# Reading the interface between a minibinder and a methyltransferase

The starting design is a 63-residue minibinder, two helices joined by a loop, lying against methylated DNA-protein cysteine methyltransferase.

Target sequence: MANEDKKDFNAMLNNPKDMPKFQKVTDPGTIEKYGGDAMYFAPPADYDQIMRQVPFGKVTTVGDIREFLAKESGGDFTEPITAGIFVSIAAWASEQRETDKTPYWRTLKAGGELNPKYPGGVEAQKEKLEAEGHTITARGRKNLRYYVRDYEDALFPLKWE

Starting design: QSISSAKSNMLLRFVLEKLREYKKNNGKGAEDFDGDDPDSSEEAMALIDELIEFFERLLRRSQ

All structures and outcomes here are model-based predictions, untested by experiment.

In helix 1, binder L11 and F14 meet a hydrophobic target surface that includes M12, I85 and F86. In helix 2, binder L47, L51 and F55 cover target M39, F41 and I81, while the loop's D34 pairs with target R66. This design is the first baseline, which only a better mutant replaces.

## Mutant 1

Changing K to R at position 7, N to H at 9, E to P at 17 and A to M at 46 is predicted to render the binder less potent than the baseline. Binder P17 loses glutamate's salt bridge to target K7, and proline may also strain the helix, though the grouped edits leave the cause open.

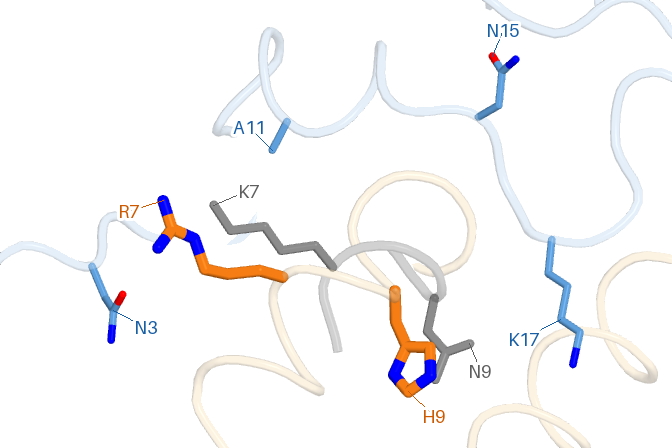
K to R at 7 and N to H at 9 near target N15 and K17, with old side chains gray, new ones orange and target residues blue. Each close-up shows one of several predicted models, with close polar atoms joined by dashes; the text counts only contacts that most of the models share.

## Mutant 2

With P to K at position 38, E to F at 43, E to D at 50 and F to Y at 55, modelled binding probably persists unchanged. Binder D50 gives up hydrogen bonds to target T26 and D27, perhaps offset by binder F43 settling against target T30, K33 and Y34. Binder Y55 keeps phenylalanine's partners.

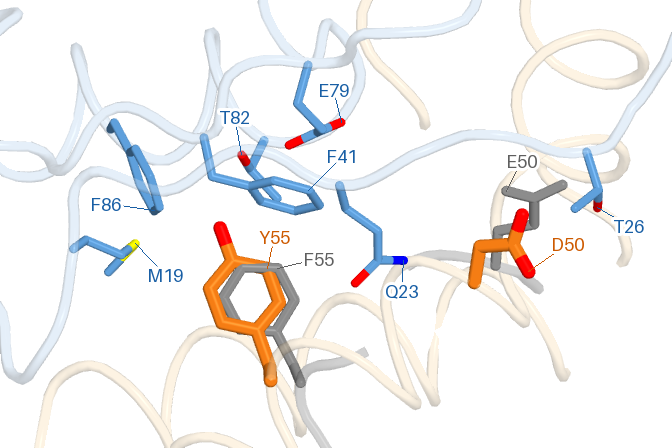
F to Y at 55 and E to D at 50, with target M19, Q23, T26 and F41.

## Mutant 3

With K to N at position 7, D to W at 36, E to Y at 50 and F to M at 55, predicted recognition about equals the baseline's. Binder M55 retains target F41 but loses M19 and T82. New packing may compensate, including binder W36 against target I81 and binder Y50 against target M39.

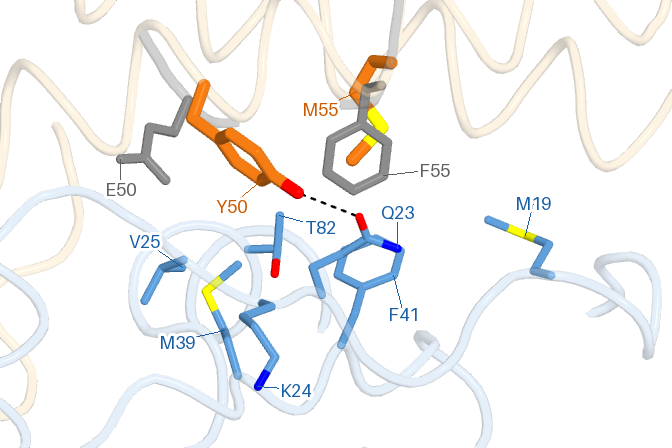
E to Y at 50 and F to M at 55, with target Q23, M39 and F41.

## Mutant 4

Changing S to T at position 4, L to D at 12, L to F at 19 and Y to H at 22 is expected to weaken binding. Binder H22 loses tyrosine's hold on target I81, I85 and K117, and the binder shifts. Binder F19 reaches both isoleucines and binder D12 pairs with target K17, apparently without making up the loss.

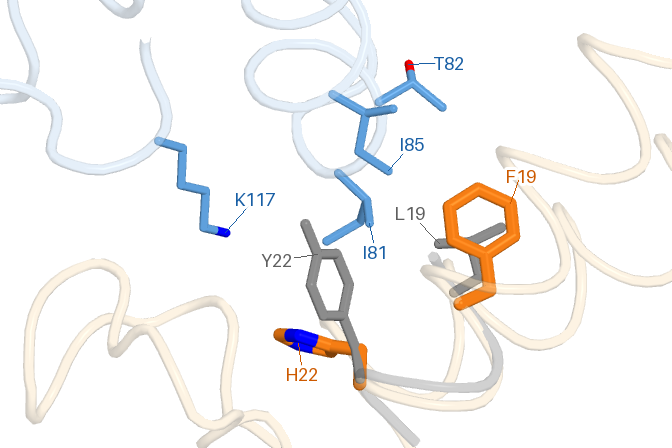
L to F at 19 and Y to H at 22, with target I81, I85 and K117.

## Mutant 5

For K to Q at position 18, computed binding probably stays level. Glutamine still rests on target I85 but loses the salt bridge to target E4, suggesting that this charge pair is dispensable.

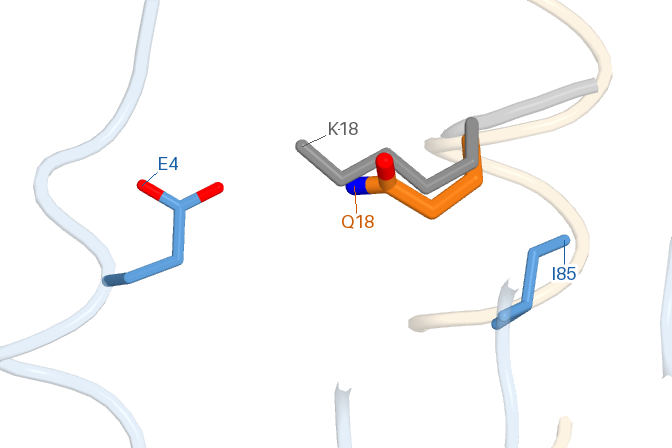
K to Q at 18, with target E4 and I85.

## Mutant 6

With K to R at position 7, S to T at 8, P to A at 38 and L to V at 51, predicted recognition is far poorer than the baseline's. The binder moves, and its V51 meets target I85 in place of F41, E79 and I81. Valine, shorter and less suited to helices, may fail to fill leucine's site.

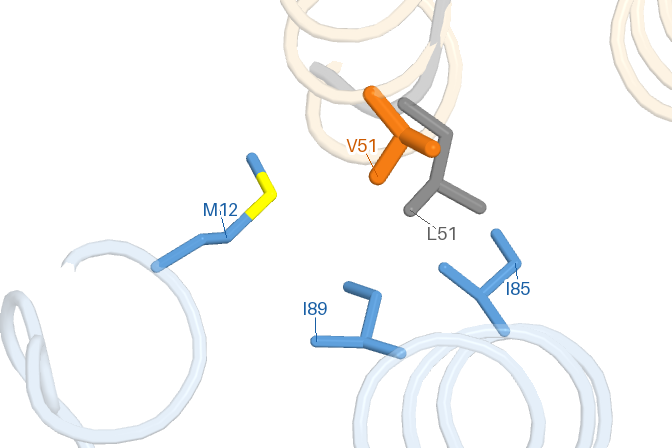
L to V at 51, with target M12, I85 and I89 and the old binder overlaid on the new pose.

## Mutant 7

Changing K to E at position 7, F to M at 14, F to L at 33 and E to S at 50 is predicted to make the binder less potent. Binder M14 no longer reaches target I85 and I89, binder L33 leaves target P80 and I81, and binder S50 has no stable partner. Any of these losses could contribute.

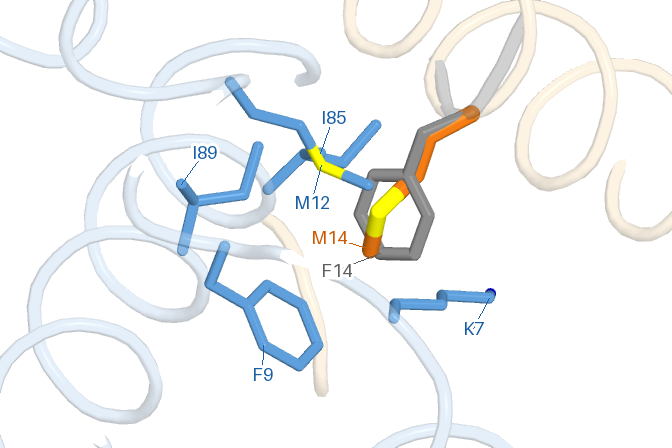
F to M at 14, with target F9, M12, I85 and I89.

## Mutant 8

For L to H at position 58, modelled binding is probably unchanged. Leucine only grazes target D18 and K21, whereas histidine lies against target P20, a contact that seems to add little.

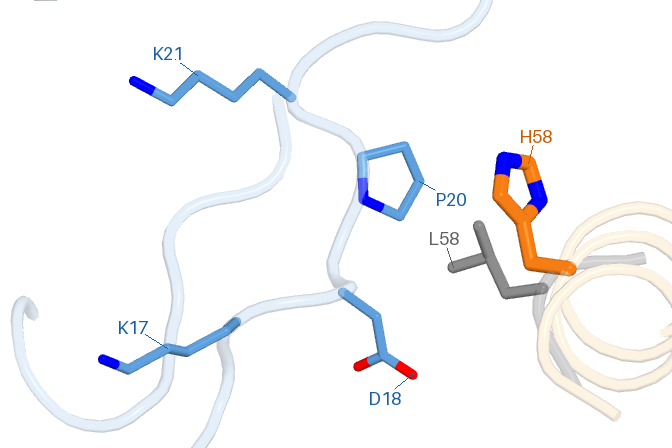
L to H at 58, with target D18, P20 and K21.

## Mutant 9

With L to T at position 11, L to A at 47, F to D at 55 and R to L at 57, predicted recognition is much poorer. No reliable binding arrangement emerges, so new contacts cannot be read. Shrinking or making polar the hydrophobic side chains at binder positions 11, 47 and 55 plausibly loosens both helices from the target.

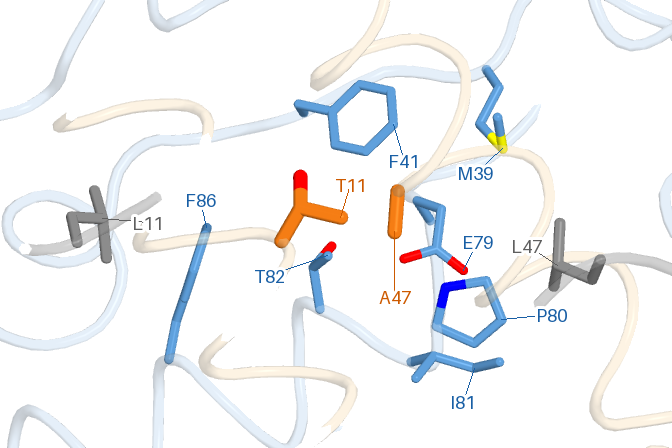
L to T at 11 and L to A at 47, overlaid on the earlier pose, with target M39, I81 and F86.

## Mutant 10

Changing L to F at position 11, Y to R at 22, D to S at 37 and S to A at 62 is expected to reduce binding potency. Binder F11 adds target I89, but the pose changes. Binder R22 loses target I85 and K117, and binder S37 loses a backbone hydrogen bond to target K33. These losses may outweigh the added packing.

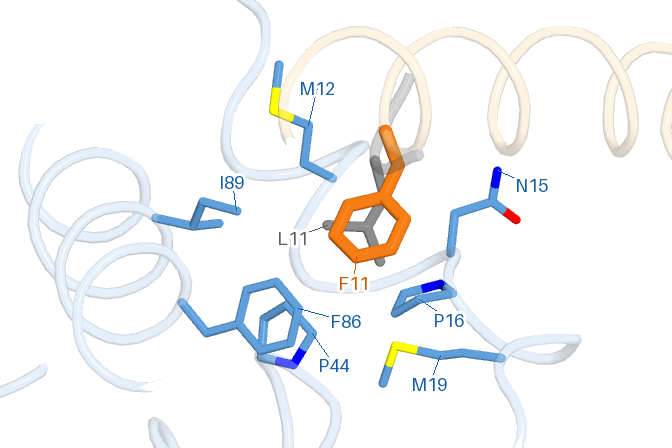
L to F at 11, with target M12, P44, F86 and I89.

## Mutant 11

With K to R at position 7, L to M at 11, G to L at 29 and A to Q at 46, computed binding probably holds steady. Binder M11 keeps all of leucine's partners, so a flexible hydrophobic chain appears to fit. Binder R7 gains a salt bridge to target D8, while binder E50 loses hydrogen bonds to the target backbone.

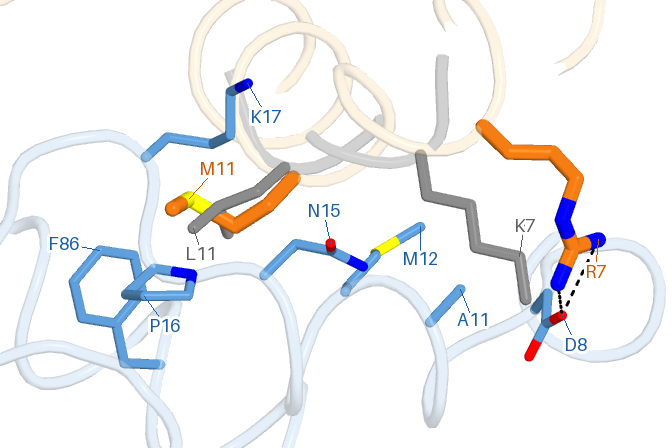
L to M at 11 and K to R at 7, with target D8, M12 and F86.

## Mutant 12

With K to R at position 7, F to D at 14, F to W at 33 and F to E at 55, predicted recognition falls far below the baseline's. The binder cannot be placed with confidence. Its F14 and F55 normally cover largely nonpolar patches, where burying carboxylates is likely costly. The tryptophan's effect cannot be separated.

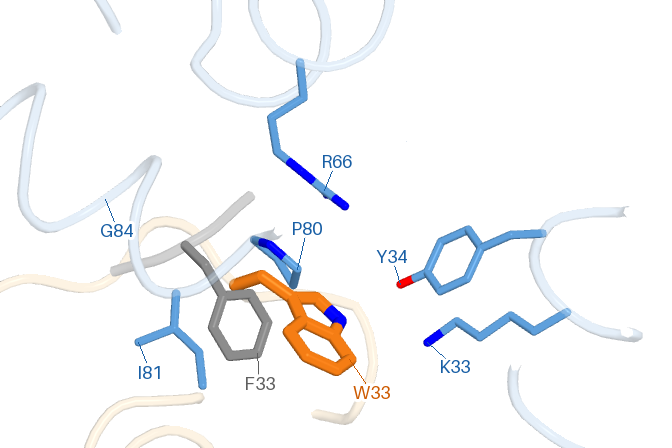
F to W at 33, with target R66, P80 and I81.

## Mutant 13

Changing D to E at position 32 is predicted to leave the binder about equally potent. Aspartate leans on target K117, while the longer glutamate just brushes target K109, suggesting that the original contact matters little. The starting design remains the baseline.

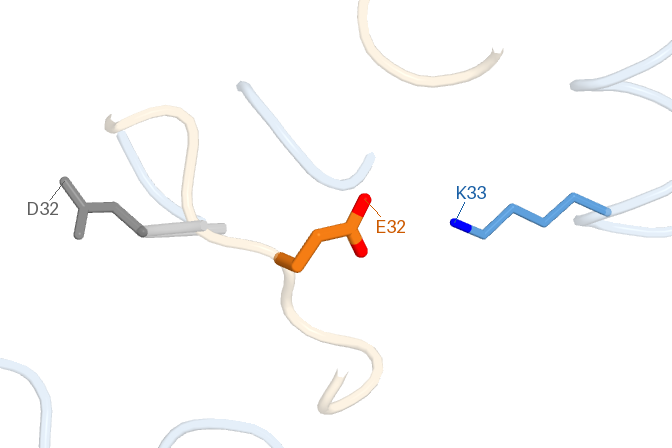
D to E at 32, with target K33 and the old binder overlaid on the new pose.

## Mutant 14

For A to L at position 44, modelled binding probably improves. Alanine makes no lasting contact, but leucine reaches target I81, plausibly extending the hydrophobic cluster that binder L47 and L51 form there. Binder E43 also gains contact with target G29. This edit is carried into the new baseline.

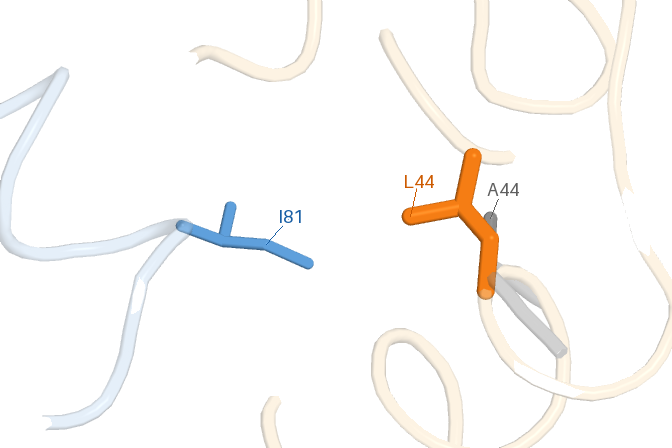
A to L at 44, with target I81.

## Mutant 15

With M to R at position 10, F to E at 33, E to D at 50 and L to K at 58, predicted recognition is far poorer than the new baseline's. Binder R10 and E33 form salt bridges to target D8 and K117, but abandon packing against target A11, M12, K33 and P80. Binder D50 loses its hydrogen bonds. Charge pairs seem a poor exchange here, and the edits are dropped.

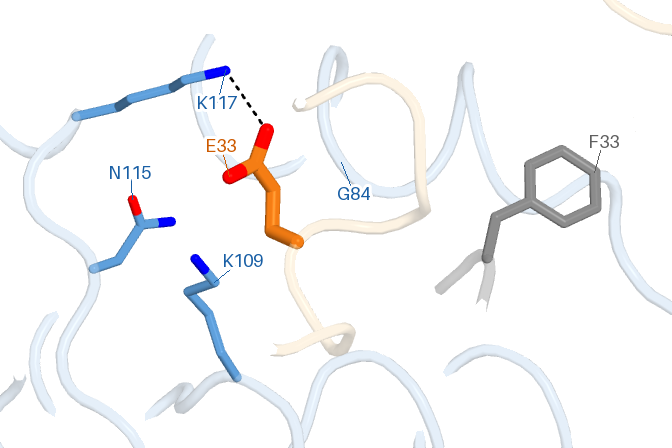
F to E at 33, with target G84 and K117 and the old binder overlaid on the new pose.

## Mutant 16

Changing P to F at position 38, L to M at 47, F to I at 54 and L to M at 58 is predicted to render the binder more potent. Binder F38 covers target P80 and I81, where proline has no stable contact. Binder M47 trades target P80 for E79, binder I54 retains only target Q23, and binder M58 keeps leucine's partners. Added burial around target I81 may explain the gain, though no edit is isolated. All four are carried forward.

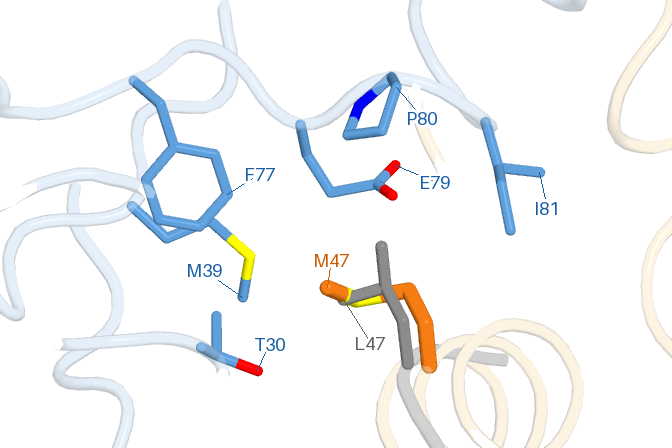
L to M at 47, with target M39, E79, P80 and I81.

## What this target wants from a binder

The best design overall combines the edits of mutants 14 and 16, and is predicted to bind better than the start, with a confidently modelled interface.

Final design: QSISSAKSNMLLRFVLEKLREYKKNNGKGAEDFDGDDFDSSEELMAMIDELIEIFERMLRRSQ

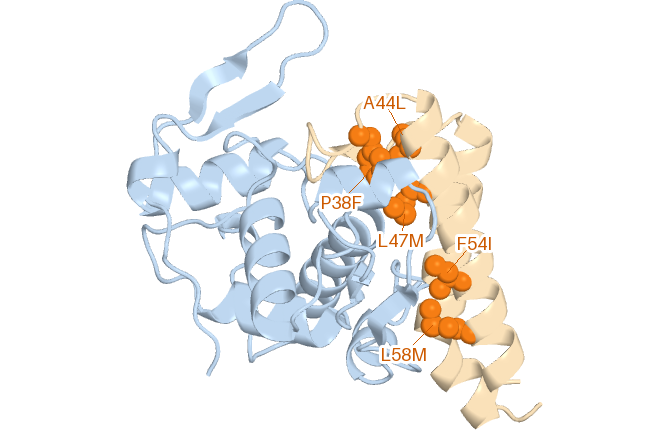
The final complex, with the target pale blue, the binder pale orange and side chains that differ from the start as orange spheres.

The predictions favor hydrophobic coverage around target I81, supplied by binder Y22, F38, L44, M47 and L51. Only L44 shows its benefit as a single edit. Elsewhere on the binder, they favor leucine or methionine at 11, phenylalanine at 14 and 33, and an aromatic residue or methionine at 55. Binder positions 18, 32 and 58 appear more forgiving.

The predictions disfavor acidic residues at binder positions 14, 33 and 55, small side chains at 11, 47 and 51, histidine or arginine at 22, and proline at 17, although each warning is inferred from grouped edits. Overall, they favor preserving and extending nonpolar packing over trading it for salt bridges.